A helical tyrosine, surrounded by acidic side chains and lysines, marked the center of this site on the probable RNA-binding protein MJ0652 from Methanocaldococcus jannaschii. The binder was an antibody Fv. All structures were computer models, and effects on binding were predicted from them rather than measured.

Target sequence: MVIFMTEEQKRKLTGKMKRMLRAKAHHLEPVVWVGKEGSEKVIKEVDRQLKERGLIKVKVRKAALLYEDKYEIAEKLAKACDAEVVSVVGHVITLFRPREGWKKYLAKKPKKKVKKDEKIIELFEKFKKKAVKE

Starting Fv: VH: EVQLVQSGAEVKKPGSSVKVSCKASGGSFSFLTISWVRQAPGQGLEWMGVIYHFVGRTNYAQKFQGRVTITADESTSTAYMELSSLRSEDTAVYYCARRPYRYSHFQYWGQGTLVTVSS VL: NFMLTQPHSVSESPGKTVTISCTRSSGSIRDIDVQWYQQRPGSAPTTVIYENSKRQSGVPDRFSGSIDSSSNSASLTISGLKTEDEADYYCQSNDYDKSITVFGGGTKLTVL

Predicted complex (target, then binder):
Amino acid sequence: MVIFMTEEQKRKLTGKMKRMLRAKAHHLEPVVWVGKEGSEKVIKEVDRQLKERGLIKVKVRKAALLYEDKYEIAEKLAKACDAEVVSVVGHVITLFRPREGWKKYLAKKPKKKVKKDEKIIELFEKFKKKAVKE
Amino acid sequence: EVQLVQSGAEVKKPGSSVKVSCKASGGSFSFLTISWVRQAPGQGLEWMGVIYHFVGRTNYAQKFQGRVTITADESTSTAYMELSSLRSEDTAVYYCARRPYRYSHFQYWGQGTLVTVSS
Amino acid sequence: NFMLTQPHSVSESPGKTVTISCTRSSGSIRDIDVQWYQQRPGSAPTTVIYENSKRQSGVPDRFSGSIDSSSNSASLTISGLKTEDEADYYCQSNDYDKSITVFGGGTKLTVL
């Protein structure tokens, strides 16, 4: 058992990363539902689904909202499962926990930006060359 | 056990802004959810808004939309409420308050911060 | 959004019983939990009743809370009224779907 969990251990998604994950999640169907028995009853299933899929939707039923605030449900599930909240839209919570682990996932971020920027520059250079010949 | 300690009283001119702090201690600050409630002299309690820091969400009462900003700094366990474009009717005691996890009531209140808006 | 309406003031003699109402403007009182707070001058509010009828630790059992579906209201009842009960009382509830908090307008209790 880890005796000393520091609250400074942060698992951060940038705004850009959240936008990308929201887009990826757009067509996903909910895999877990929170009902009148509350968010605690689904923590194990949320953990299992995150382990399997990495990116999931959790639907909050109306009956749950008699007892718990929807953002508090999102916070509780994310904290209990070492996940990040990607979005809360209506009654649907989108959670992310990278299957490869947070350390490895966050290390990829700078490489993606460099590659995207290089492709944009490449396209622009091709455009300039074509315009000159014409 | 949980204590909410607010910054001191302020006197402000109309048109300026005020930023009140609320430092939490004695509880789990990684679940920093703080509401702000004000009370004008001789008047009732008026909910201003809430921050759910972990999920990065704020929600404001319609009356204050556009003038209030609620923020939090997890490293210092401190929430802030900033109210801009102050008017004399903004003279009030401003409270931060916290609902314990799993309860529907505000069990913990700051001591209150008097903000006086006068020319 | 709904409102919670309280009488502006109530008064009663020591030893008697007083009831403070809190009426929900739209939607059913059964679909929310009502909290009650006591506030003395110069102090922050303190919880007396939460979740309709549960007393906060340290609150005497002469304080009780209830709801009534027919009048769409909650009630705070204080029996055996004492001069120390003189204070302002607020009802409060949450809308967990919209993530907002609603306070009643407050009731000044005078003990004569």

The prefixes H: and L: denote the binder's heavy and light chains, each numbered sequentially, and unprefixed residues belong to the target. Each variant was built on the best design so far, called the reference, and compared with it.

The series began with H:L32V + H:R57Q. H:Leu32 in CDR-H1 only grazed Glu75, while H:Arg57 in CDR-H2 lay against the central Tyr71 and hydrogen-bonded to it. By prediction, the pair probably made no difference to binding, and it was not kept. H:Gln57 retained the packing without the hydrogen bond, and H:Val32 had no lasting contact. In a shifted pose, a salt bridge from H:Glu74 to Lys10 may have offset the losses.

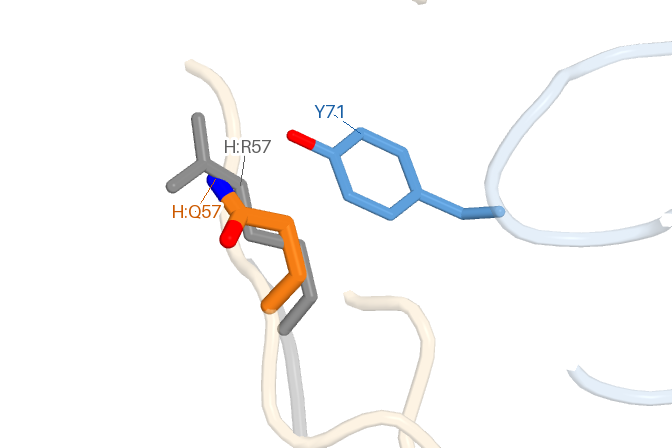
H:R57Q beside Tyr71, with the old side chain in gray, the new one in orange and target residues in blue. Each close-up shows one of several predicted models, with close polar atoms joined by dashes; the text goes by what most predictions agree on, which may be fewer bonds.

H:F54Y + L:S99N altered a CDR-H2 ring resting on Glu75, Ala78 and Lys79, and a CDR-L3 serine that hydrogen-bonded to Asp69 and touched Tyr71. Carrying both, the binder was expected to attach less firmly. L:Asn99 preserved the serine's contacts, whereas H:Tyr54 left Lys79 and bonded to the Ala83 backbone as the pose moved. Accommodating the hydroxyl may have been costly, though neither substitution was tested alone.

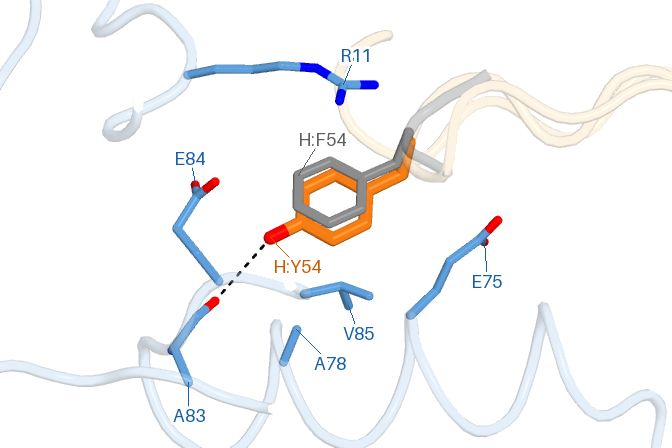
H:F54Y near Glu75, Ala78, Ala83 and Val85, with the old binder laid onto the new pose.

In H:F31S + L:I100L, the CDR-H1 phenylalanine had leaned on Glu75 and Lys79, and the CDR-L3 isoleucine had no stable target contact. This variant's affinity was estimated to be higher, and it became the reference. H:Ser31 hydrogen-bonded to Glu75, while L:Leu100 stayed out of the interface. A small hydroxyl plausibly suited the carboxylate better than a bulky ring, although an indirect light-chain contribution remained possible.

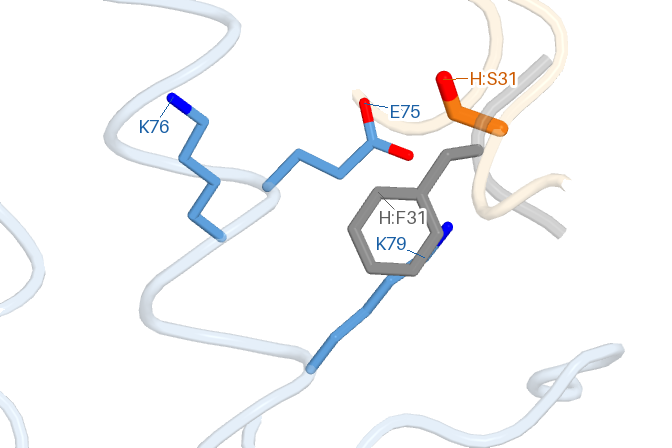
H:F31S with Glu75, Lys76 and Lys79.

H:R57K + L:Y96N replaced the arginine on Tyr71 and a CDR-L3 tyrosine lying along Leu65 through Asp69. When modeled, the combination appeared to leave binding unaffected, so the reference stood. H:Lys57 kept only the packing on Tyr71. L:Asn96 covered less of the target but hydrogen-bonded to the backbone of Leu65 and Leu66, perhaps an even trade.

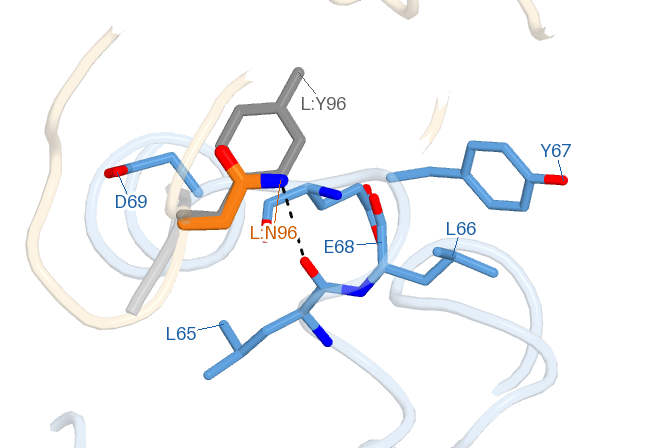
L:Y96N along Leu65 through Asp69.

H:G27R + H:S31Q changed two CDR-H1 residues, a glycine without a steady partner and the serine bonded to Glu75. Computed against the reference, the outcome was negative for binding. H:Arg27 reached Phe4, but H:Gln31 merely brushed Glu75, and H:Ser30 lost its backbone hydrogen bond with Lys79. Position 31 seemed to prefer a short side chain, though the arginine could have shared the blame.

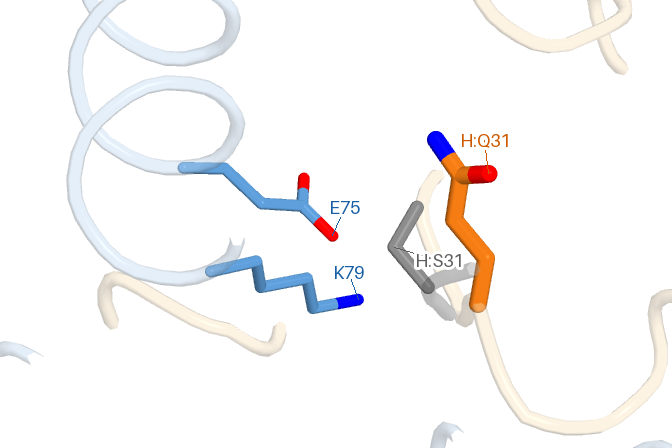
H:S31Q with Glu75 and Lys79.

Next came H:F54R + H:Y101Q. In the reference, H:Phe54 covered Glu75, Ala78, Lys79 and Val85, and H:Tyr101 in CDR-H3 rested on Lys76. With this pair, the model was likely a far poorer binder. The pose shifted, and H:Arg54 lost Ala78 and Val85 while bringing its positive charge near Arg11. H:Gln101 still touched Lys76, so repulsion and lost hydrophobic packing at position 54 offered the likelier explanation.

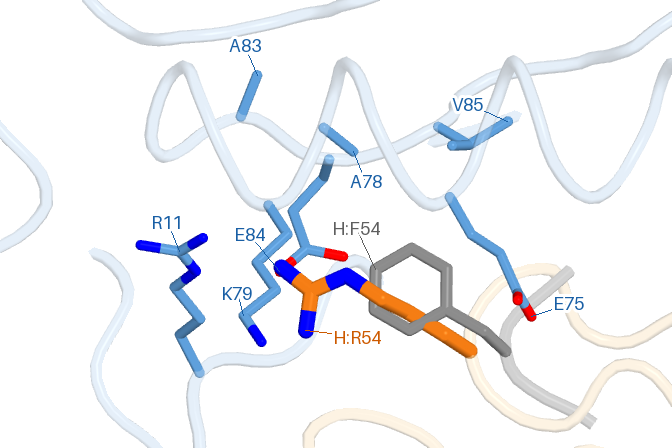
H:F54R among Arg11, Glu75, Ala78, Lys79 and Val85.

H:F54K + H:R57I exchanged the same phenylalanine along with the arginine bonded to Tyr71. According to the prediction, these substitutions probably impaired binding. H:Ile57 stayed against Tyr71 in an altered pose. H:Lys54 formed a salt bridge with Glu84, but it also approached Arg11 and gave up Ala78, Lys79 and Val85. An ion pair apparently could not substitute for a ring on this patch.

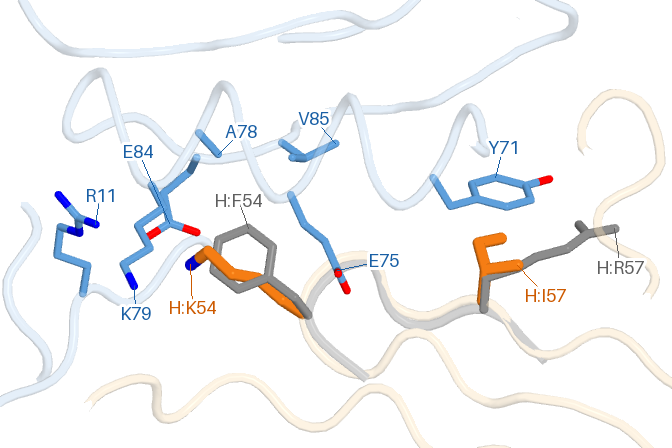
H:F54K + H:R57I with Arg11, Tyr71, Glu75, Glu84 and neighboring residues.

H:S28N + H:F29R involved two CDR-H1 residues with no persistent hold on the target. The binder carrying them was predicted to attach about as firmly as the reference, and they were dropped. Neither new side chain found a steady partner, which probably explained why even replacing a ring with a charge mattered so little.

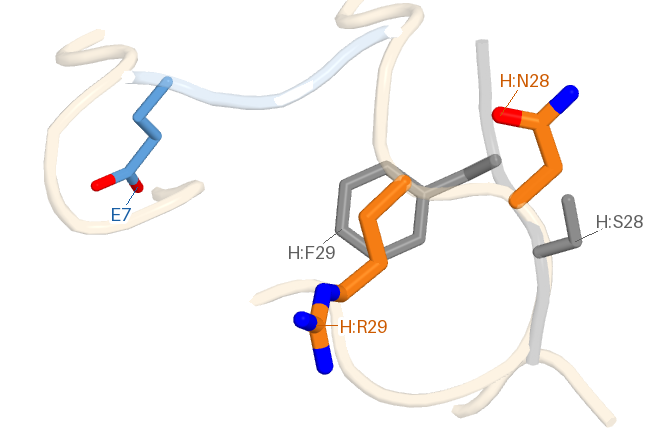
H:S28N + H:F29R shown with Glu7.

The single substitution H:S104L replaced a CDR-H3 serine that just reached Tyr67. The variant's estimated affinity was slightly higher, making it the new reference. H:Leu104 spread across Leu66, Tyr67, Glu68 and Asp69. The pose adjusted, with L:Glu51 taking over from L:Tyr96 against Tyr67 and CDR-H2 losing its backbone hydrogen bonds with Arg11. Leucine presumably filled space that serine had left open, at some cost elsewhere.

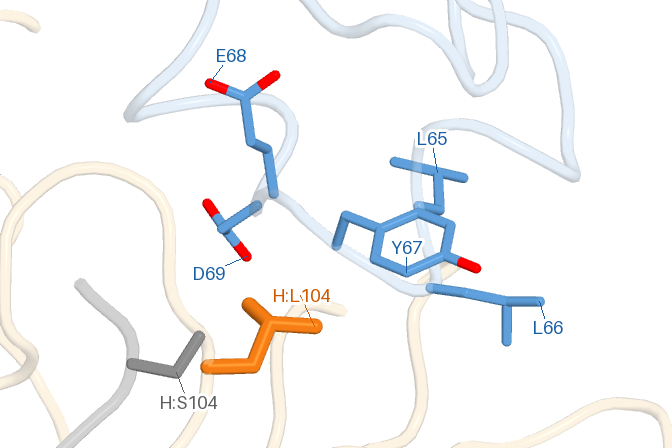
H:S104L beside Leu65 through Asp69.

H:Y52N + H:L104F changed that leucine and a CDR-H2 tyrosine, which had hydrogen-bonded to Asp69 and nestled against Asp69, Tyr71 and Glu72. In the model, this pair appeared to impair binding severely. The binder could not be placed reliably, so there were no contacts to explain the result. Either removing the ring at 52 or adding one at 104 could have been responsible.

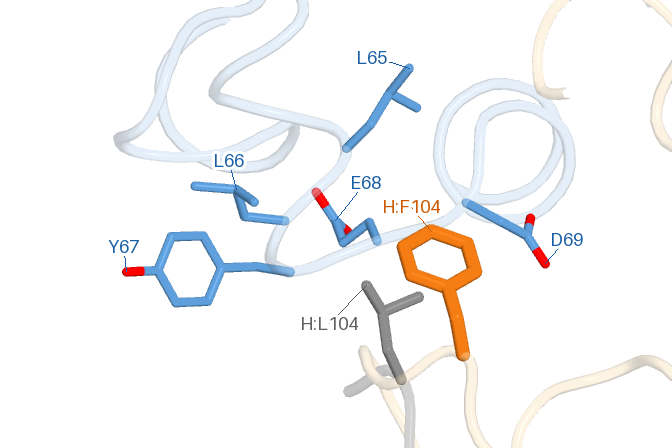
H:L104F shown with Leu65 through Asp69.

In H:S30R + H:Y101Q, the serine had made a backbone hydrogen bond with Lys79 and the tyrosine had lain on Lys76. The computed outcome was flat for binding, leaving the reference in place. H:Arg30 kept the backbone bond, which evidently did not require serine. H:Gln101 only skimmed Glu68 and Lys76, and its tolerance here supported blaming H:F54R for the earlier large loss.

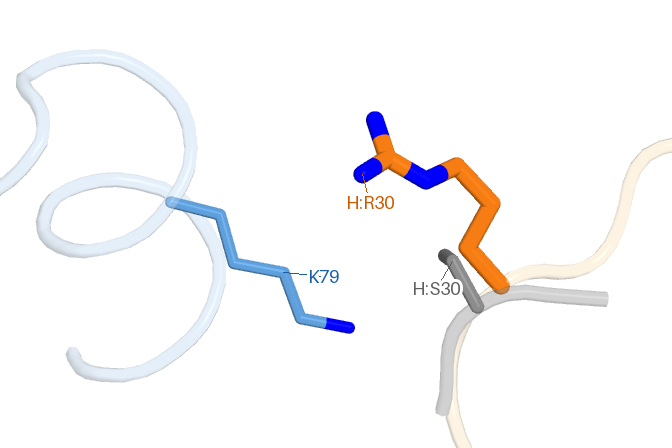
H:S30R next to Lys79.

H:R57Q + H:Y103G revisited the arginine on Tyr71 and removed a CDR-H3 ring that had only glancing contact with Tyr67 and Glu72. Together they gave what was likely a better binder by prediction, and this became the reference. H:Gln57 still lay against Tyr71, H:Gly103 formed a main-chain hydrogen bond with the Tyr67 backbone, and H:Arg102 settled against Tyr67. Glycine may have let the loop fit more closely. H:R57Q had appeared earlier in a neutral pair, which pointed toward the glycine without isolating it.

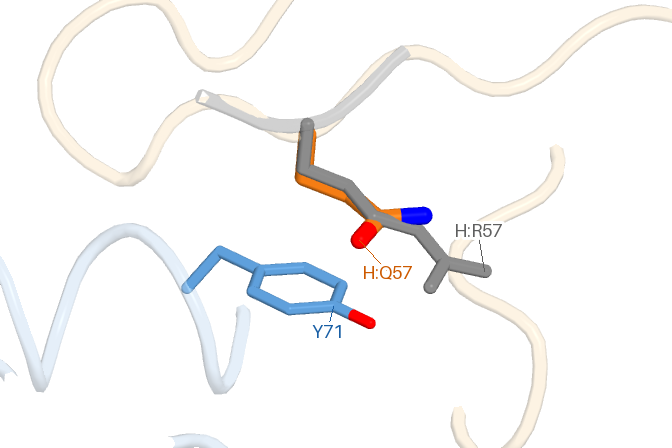
H:R57Q shown with Tyr71.

H:L104Y put an aromatic ring in place of the leucine spanning Leu66 through Asp69. It probably made no difference to predicted binding and was not carried forward. H:Tyr104 extended the packing to Leu65 and hydrogen-bonded to the backbone of Leu65, Glu68 and Asp69, but H:Thr33 lost Glu72 and L:Glu51 lost Tyr67. Gains and losses may have canceled. Since a ring fitted here, H:Y52N became the stronger suspect in H:Y52N + H:L104F.

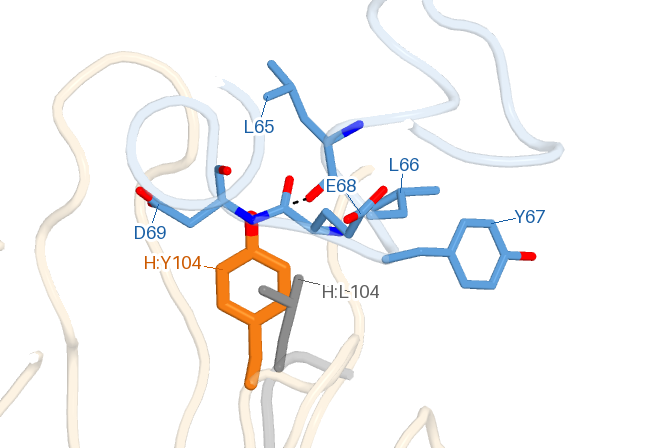
H:L104Y along Leu65 through Asp69.

H:Y52F removed only the hydroxyl from the tyrosine that bonded to Asp69. With it, the binder was expected to attach with about equal firmness, and the reference was retained. H:Phe52 lost the hydrogen bond but remained against Asp69, Tyr71 and Glu72, suggesting that the ring supplied most of this residue's value.

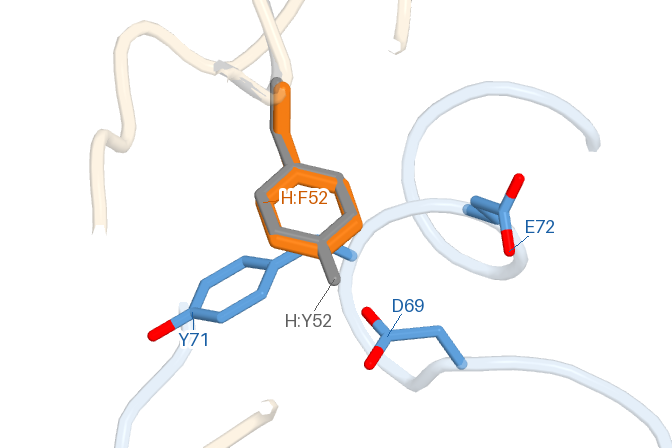
H:Y52F with Asp69, Tyr71 and Glu72.

The best design overall carried H:F31S + H:R57Q + H:Y103G + H:S104L + L:I100L. It was predicted to bind far better than the starting Fv, and its interface was modeled with confidence.

Final Fv: VH: EVQLVQSGAEVKKPGSSVKVSCKASGGSFSSLTISWVRQAPGQGLEWMGVIYHFVGQTNYAQKFQGRVTITADESTSTAYMELSSLRSEDTAVYYCARRPYRGLHFQYWGQGTLVTVSS VL: NFMLTQPHSVSESPGKTVTISCTRSSGSIRDIDVQWYQQRPGSAPTTVIYENSKRQSGVPDRFSGSIDSSSNSASLTISGLKTEDEADYYCQSNDYDKSLTVFGGGTKLTVL

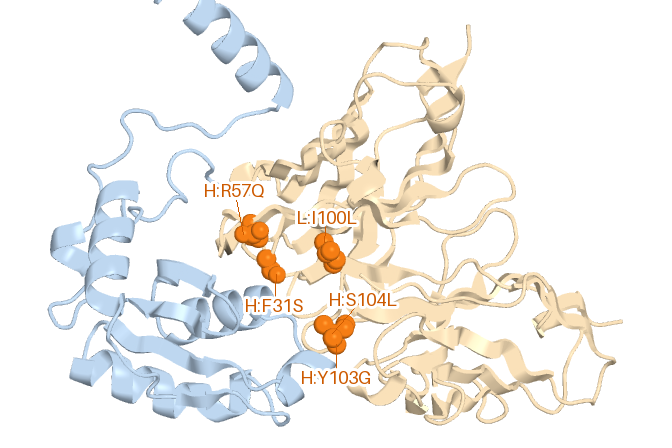
The whole final complex, with the target in pale blue, the binder in pale orange and side chains that differ from the start as orange spheres.

Taken together, the predictions favored two aromatic anchors in CDR-H2: tyrosine or phenylalanine at H:52 against Asp69, Tyr71 and Glu72, and phenylalanine at H:54 over Ala78 and Val85. In CDR-H3 they favored a large packing residue at H:104, either leucine or tyrosine. Paired substitutions also pointed to glycine at H:103 and a small polar residue at H:31, while H:57 seemed to need only packing on Tyr71. Around these positions, the best model held salt bridges from H:Arg99 to Glu72 and from H:Arg102 to Glu68, with hydrogen bonds from L:Asp97 to His91 and from L:Ser99 to Asp69.

The changes to avoid, all inferred from pairs, were a positive charge or added hydroxyl at H:54, loss of the ring at H:52, and bulk at H:31. Extra hydrogen bonds or salt bridges did not by themselves ensure better predicted binding.